Q: How does a nanobody grip a site of strands, loops and helices where small polar side chains and exposed backbone lie among hydrophobic and charged groups? The target is the CO040 protein.

Target sequence: QLLGFLFLFGFFVQGKEKCKDPVKPSVPSGPVVTDKSGSVTIAIRAKPGSKQNAITDVTSEAVGVAIAAPPSEGEANAELCRYLSKVLEVKKSEVVLDKGGKSREKVVKILVSMTPDEVLEKLKKEATS

Starting nanobody: QVQLVESGGGLVQAGGSLRLSCAASGFTFSDRNMHWYRQAPGKEREWVAAILAENDETHYADSVKGRFTISRDNAKNTVYLQMNSLKPEDTAVYYCNVLYSVDGGPPQPYWGQGTQVTVSA

Backbone model:
Amino acid sequence: QLLGFLFLFGFFVQGKEKCKDPVKPSVPSGPVVTDKSGSVTIAIRAKPGSKQNAITDVTSEAVGVAIAAPPSEGEANAELCRYLSKVLEVKKSEVVLDKGGKSREKVVKILVSMTPDEVLEKLKKEATS
Amino acid sequence: QVQLVESGGGLVQAGGSLRLSCAASGFTFSDRNMHWYRQAPGKEREWVAAILAENDETHYADSVKGRFTISRDNAKNTVYLQMNSLKPEDTAVYYCNVLYSVDGGPPQPYWGQGTQVTVSA
């Protein structure tokens, strides 16, 4: 244990300009959050029947997704998960629809240990490409 | 501090079985999803299975469905991977994993040291 040699503490503390604060909470306030069990979820506003898959916007409440599949709930749901798996660079089996099978407001769960910031970064990157 | 310790690996012939264990400490185990991953030599680490805290719902990679079973024992803070009908392509180091936030910080993945599974032809 090397306490008191340099500055140390594990983490912290030495922010450069604001009052310091050690650890920044990751509590979510956006469309990609961690639930109480550690699952990372994405709030989706879906638009089936589109010509191409696209992330249309990323707002504080939801990620808008145009889905290149008929508005049939099964086809649109399957294509949504497939498209998101490509965007997030994970396998199709690692993305599941959690809620909203019959709704344009859906929740998708990511089964691998990807952080919310990683997920959000990839969605935003796709939205601007 | 989050700590995960895998055990139960070893050498087994194709068609055989092994059961891996992962002892967890440093967090409230029963509230957290737990995962198994594996990494074969020269390959990237790949997800194998998850057991969710909600109702112990389980999910598996396509390559292991029907052969592997993930389970947990909350009284022992332990997650298990029962591996049946093993194939040489299952040879890998197997890792236990949890996504967890320490002290209100951002969620981060934590890994054990891994346990080697070798399946001979």

A: It has to replace water's hydrogen bonds while covering the nonpolar patches. Initially, binder Asn33 hydrogen-bonds to target Ser37 and Ser39, and binder His35, Tyr37 and Asn97 to target Leu111 or Ser113. Binder Trp47, His59 and Pro107 supply packing. Numbering is sequential along each chain, without an antibody scheme. All structures and binding effects here are computed, not measured.

Q: Each candidate edits the binder's baseline, the best design so far. What does Ser101→Thr in CDR3 do?

A: It is predicted to be tolerated, with no gain. Neither side chain holds a steady contact with the target, so the added methyl probably has little to act on. The baseline stays.

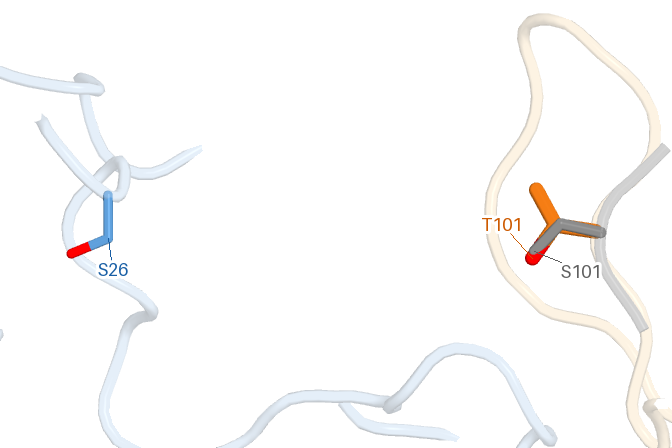
Ser101→Thr near target Ser26, with the old side chain gray, the new one orange and target residues blue. Dashes in these pictures mark polar contacts in a single prediction; a bond that most other predictions lack is treated as absent in the text.

Q: And Leu99→Ser/Pro106→Asn, both in CDR3?

A: This pair is expected to hurt and is dropped. Leu99 grazes target Gly38, Val40 and Ser113 through Thr115, while Pro106 has no lasting contact. The candidate cannot be placed reliably. Lost hydrophobic bulk or a looser loop could be responsible.

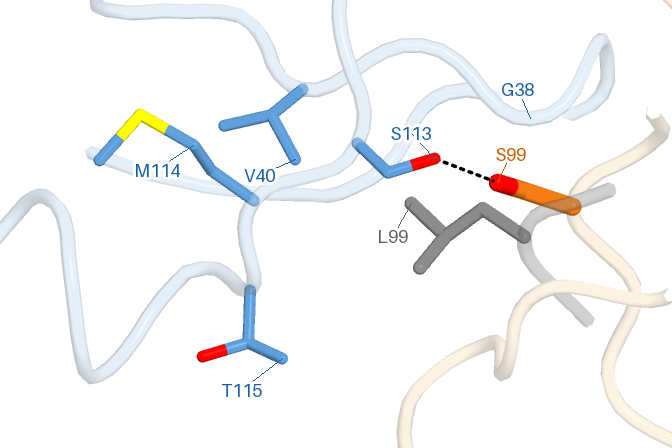
Leu99→Ser beside target Gly38, Val40, Ser113, Met114 and Thr115.

Q: What about Asn97→Gly/Pro106→Ala, in the same loop?

A: The calculation disfavors it, so the baseline holds. Glycine cannot reproduce Asn97's side-chain hydrogen bond to target Ser113, and no convincing pose emerges. Both edits may also make the loop more flexible, and their effects cannot be separated.

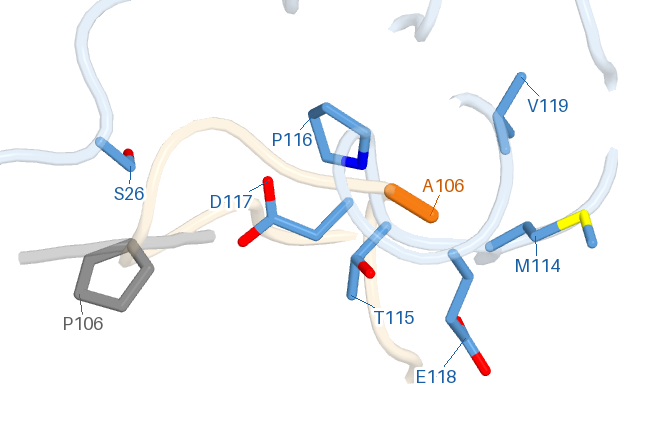
Pro106→Ala, overlaid on the earlier pose, with target Ser26 and Met114 through Val119.

Q: How does Asn33→Ser/Tyr100→Leu fare?

A: It is predicted to bind worse and is set aside, its pose uncertain. Asn33 in CDR1 pairs backbone to backbone with target Ser37, rests against it and hydrogen-bonds to Ser39. A shorter serine may not reach as far, though Tyr100, without steady target contact, could be supporting CDR3.

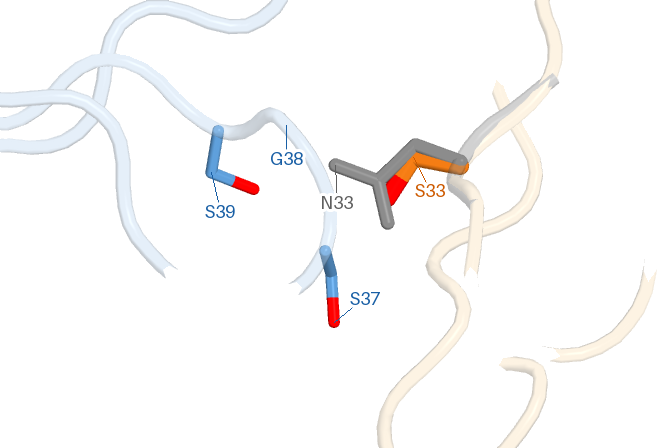
Asn33→Ser, overlaid on the earlier pose, with target Ser37, Gly38 and Ser39.

Q: What happens with Pro109→Phe in CDR3?

A: The edit is predicted to impair binding and is not kept. Proline lightly touches target Ser113 and Thr115, whereas the phenylalanine candidate has no dependable placement. A large nonpolar ring may sit poorly beside these small hydroxyl side chains.

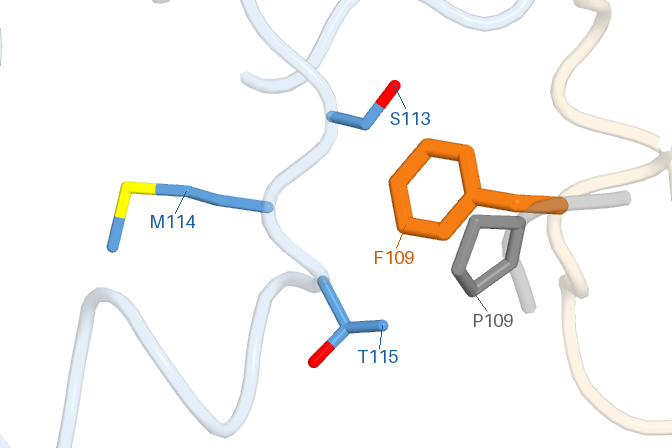
Pro109→Phe beside target Ser113, Met114 and Thr115.

Q: And Val102→Ile?

A: The calculation is essentially indifferent, leaving the baseline unchanged. This CDR3 position makes no stable target contact with either residue, so the extra carbon presumably buries nothing at the interface.

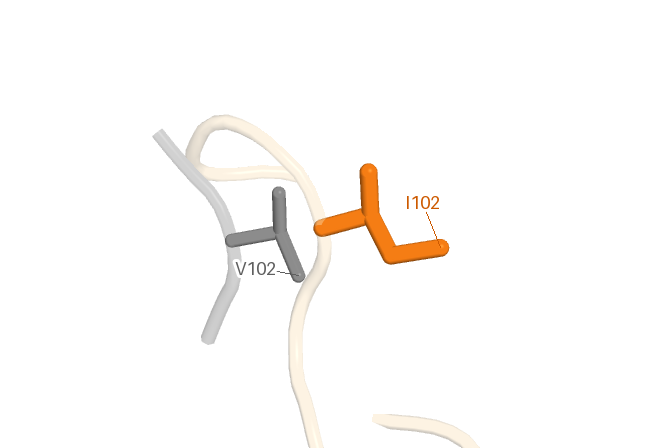
Val102→Ile, with no target residue close enough to be drawn.

Q: What does Leu99→Ile do?

A: It is expected to hurt, so leucine stays. The light contacts around target Val40 and Thr115 give way to an uncertain pose. These side chains are isomers, which suggests that shape matters: isoleucine branches closer to the backbone.

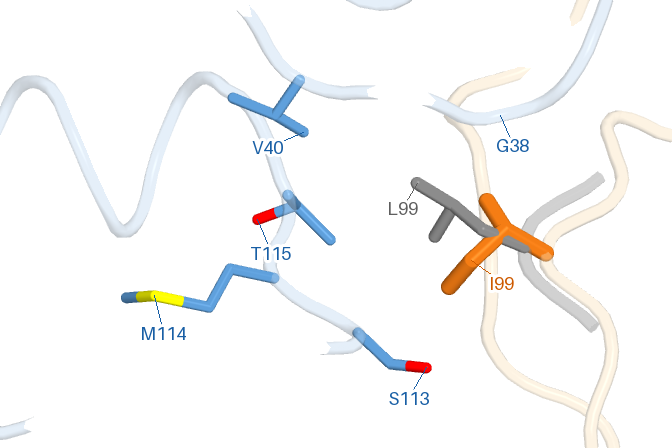
Leu99→Ile beside target Gly38, Val40, Ser113, Met114 and Thr115.

Q: How about Arg32→Tyr/Pro109→Lys?

A: This candidate is predicted to bind better and becomes the baseline. In CDR1, Arg32 only skims target Lys36, Ser37 and Gly38, while Tyr32 settles against Ser37, and binder Asp31 gains a backbone hydrogen bond to that serine. Binder Lys109 lies against target Thr115 and forms a salt bridge with Glu118. Lysine plausibly suits the spot because its carbon chain can pack while its charged tip reaches the acid, but neither edit can be credited alone.

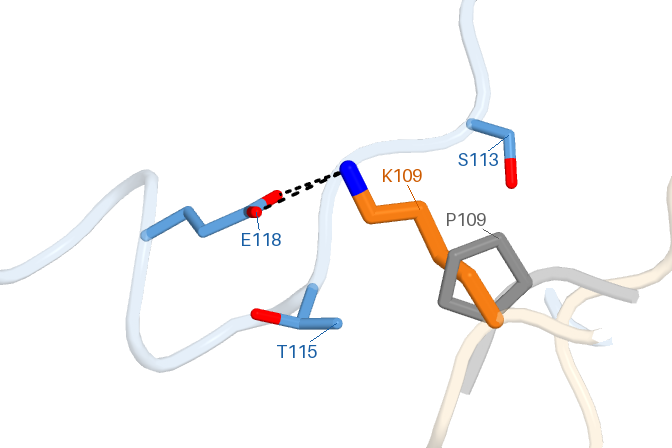
Pro109→Lys with target Ser113, Thr115 and Glu118.

Q: What about Asn97→Asp?

A: It is predicted to be severely damaging and is discarded. Asn97 hydrogen-bonds to target Ser113, and with aspartate the complex cannot be modelled with confidence. The shape is nearly identical, so the likely cost is losing the amide's donor group or burying a negative charge.

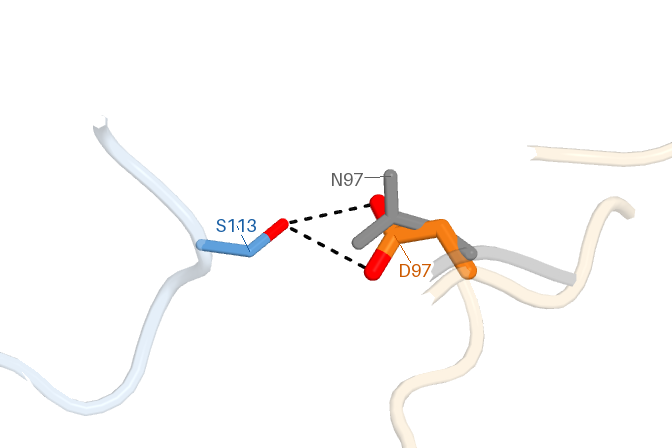
Asn97→Asp beside target Ser113.

Q: And Leu99→Tyr/Lys109→Tyr?

A: The calculation strongly disfavors the pair, and the baseline stands. Both original residues nestle against target Thr115, and the lysine also pairs with Glu118. No trustworthy pose remains. Tyrosine cannot form that salt bridge, and two rings may crowd the threonine.

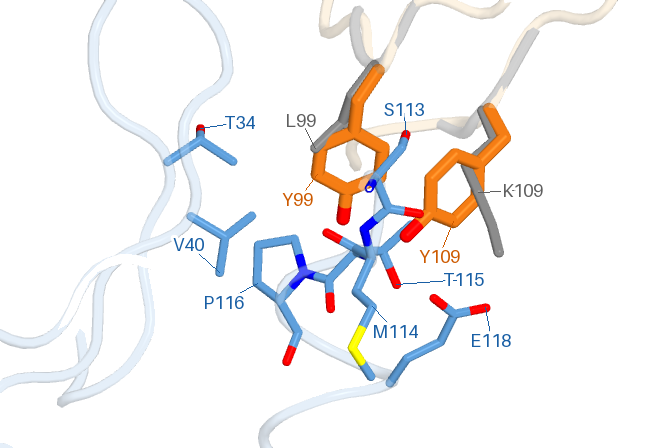
Leu99→Tyr/Lys109→Tyr, overlaid on the earlier pose, with target Thr34, Val40, Ser113 through Pro116, and Glu118.

Q: What does Asp31→Leu in CDR1 change?

A: It is predicted to be about neutral and is not carried forward. The backbone hydrogen bond to target Ser37 goes, and leucine just brushes Lys36 and Ser37. Elsewhere, framework Glu46 regains a salt bridge with target Lys91 that the starting design has. These shifts may offset each other, or both be minor.

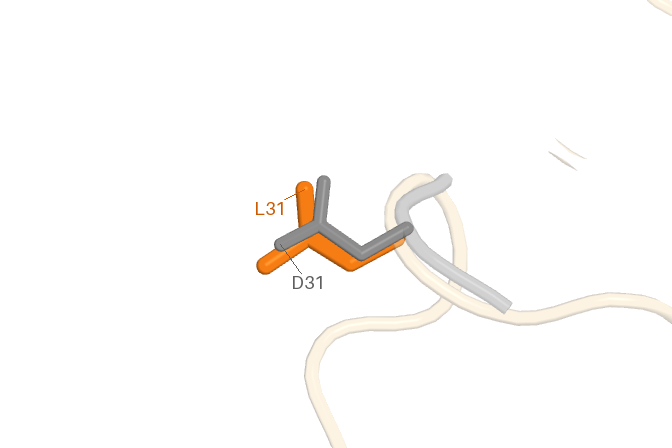
Asp31→Leu, with no target residue near enough to be drawn.

Q: How does His35→Gln/Lys109→Arg do?

A: It is expected to hurt greatly, so neither edit stays. His35 in CDR1 rests on target Val112 and Ser113, and binder Lys109 engages Thr115 and Glu118. The candidate's placement is unresolved. Arginine keeps the charge but changes the tip's shape, while glutamine gives up a flat ring, and either could matter.

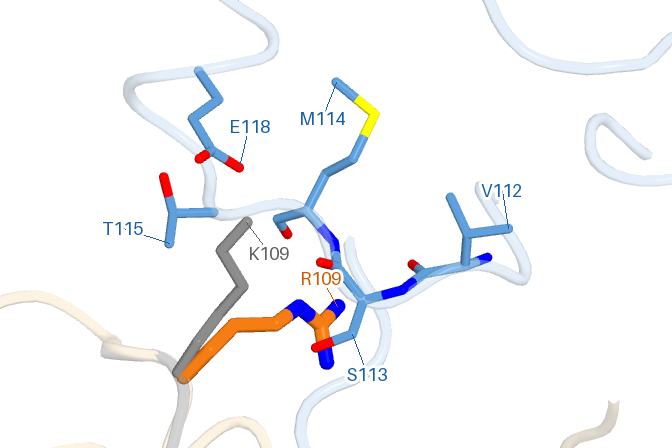
Lys109→Arg, overlaid on the earlier pose, with target Val112 through Thr115, and Glu118.

Q: What about Tyr32→Ile?

A: It is predicted to improve binding, giving a new baseline. Isoleucine sits against target Ser37 as tyrosine does, so an aromatic ring appears unnecessary. Binder Asp31 loses its backbone hydrogen bond to Ser37, and the contacts do not explain the gain.

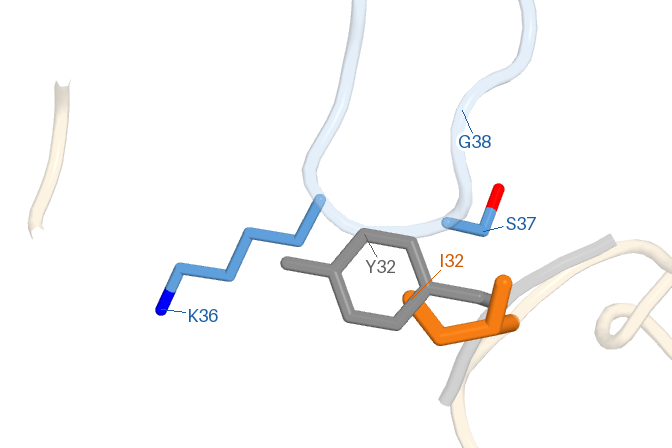
Tyr32→Ile beside target Lys36, Ser37 and Gly38.

Q: And Leu52→Tyr in CDR2?

A: The calculation favors it, and it joins the baseline. Leucine hardly reaches the target's own Lys109. Tyrosine lies against both that lysine and target Leu111, and hydrogen-bonds to the Leu111 backbone. The benefit probably comes from a ring that covers nonpolar carbons while its hydroxyl satisfies exposed backbone.

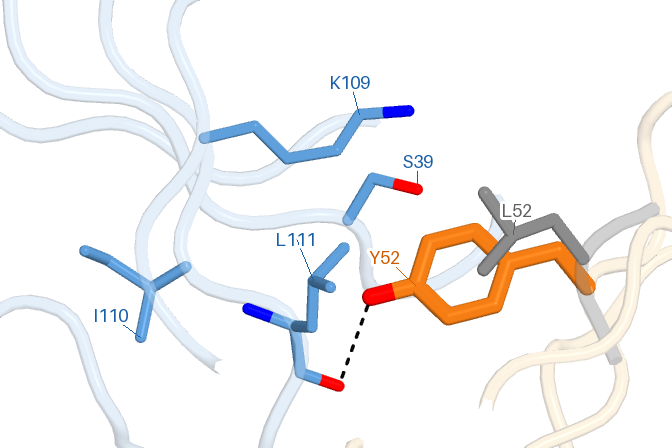
Leu52→Tyr with target Ser39, Lys109, Ile110 and Leu111.

Q: What happens with Leu99→Val?

A: The candidate is predicted to bind much worse, and leucine is retained. Leu99 leans on target Thr115, but valine yields no credible pose. It is shorter and, like isoleucine, branches next to the backbone, again suggesting a need for leucine's shape.

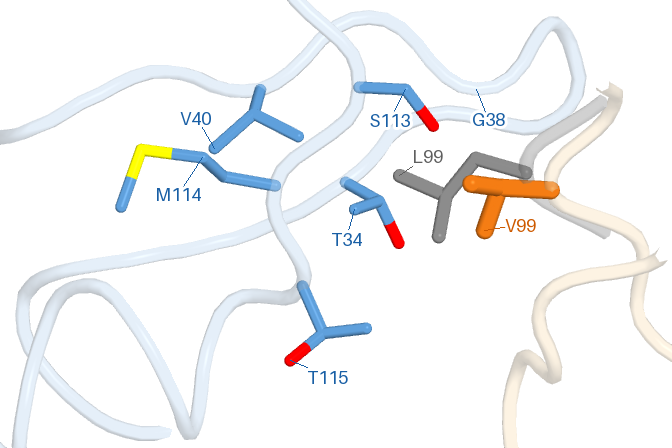
Leu99→Val, overlaid on the earlier pose, with target Thr34, Gly38, Val40 and Ser113 through Thr115.

Q: And His35→Gln by itself?

A: It is predicted to be highly damaging and is not adopted. Histidine's packing against target Val112 and Ser113 dwindles to glancing contact with these and Leu111. Binder Trp47 gains contact with Leu111, but Tyr52 loses its hydrogen bond there and Leu99 its packing on Thr115. The ring therefore seems to help seat its neighbors. This edit could account for the earlier His35→Gln/Lys109→Arg result, leaving arginine's effect unknown.

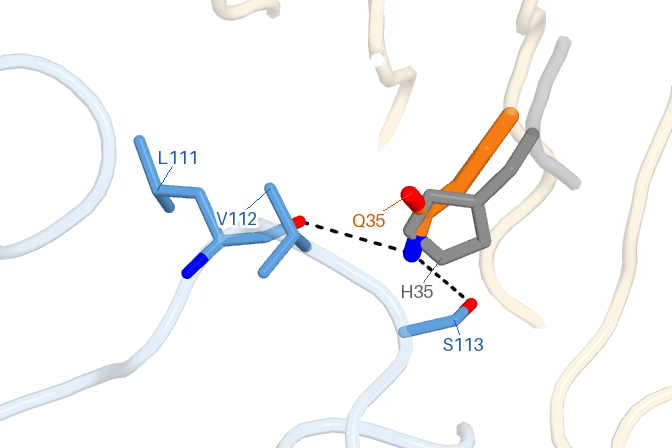
His35→Gln beside target Leu111, Val112 and Ser113.

Q: Which design comes out best overall?

A: The one carrying Arg32→Ile/Leu52→Tyr/Pro109→Lys. It is predicted to bind far better than the start, with a confidently modelled interface.

Final sequence: QVQLVESGGGLVQAGGSLRLSCAASGFTFSDINMHWYRQAPGKEREWVAAIYAENDETHYADSVKGRFTISRDNAKNTVYLQMNSLKPEDTAVYYCNVLYSVDGGPPQKYWGQGTQVTVSA

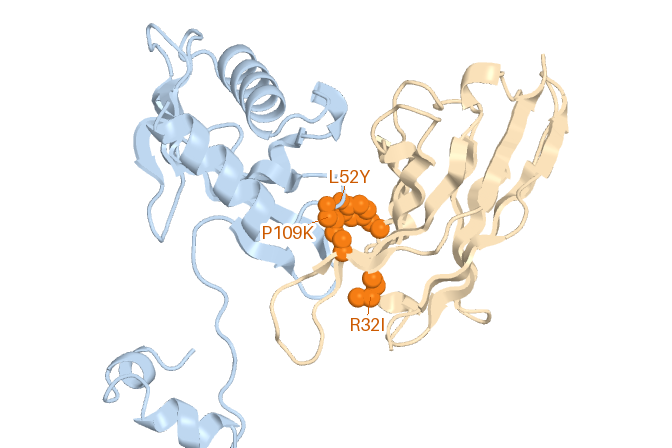
The whole final complex, target pale blue and binder pale orange, with side chains that differ from the start as orange spheres.

Q: What does this target want from a binder?

A: The predictions favor close packing and neutral hydrogen-bonding groups along the target's Leu111 to Thr115 stretch. On the binder, that means a histidine ring at 35, an asparagine amide at 97, leucine at 99, and a tyrosine at 52 that both packs and bonds to backbone. Around target Ser37 and Ser39, they favor isoleucine over tyrosine at 32, with Asn33 retained for its hydrogen bonds. Lysine at binder position 109 complements target Glu118, although its contribution is never isolated. Binder Tyr37, Trp47, His59 and Pro107 also carry the modelled interface, with no alternatives tested.

The calculation argues against aspartate at 97, glutamine at 35, isoleucine or valine at 99, and phenylalanine at 109. The edits tried at 31, 101 and 102 make little predicted difference, whereas seemingly conservative swaps in the middle of the interface can be very costly.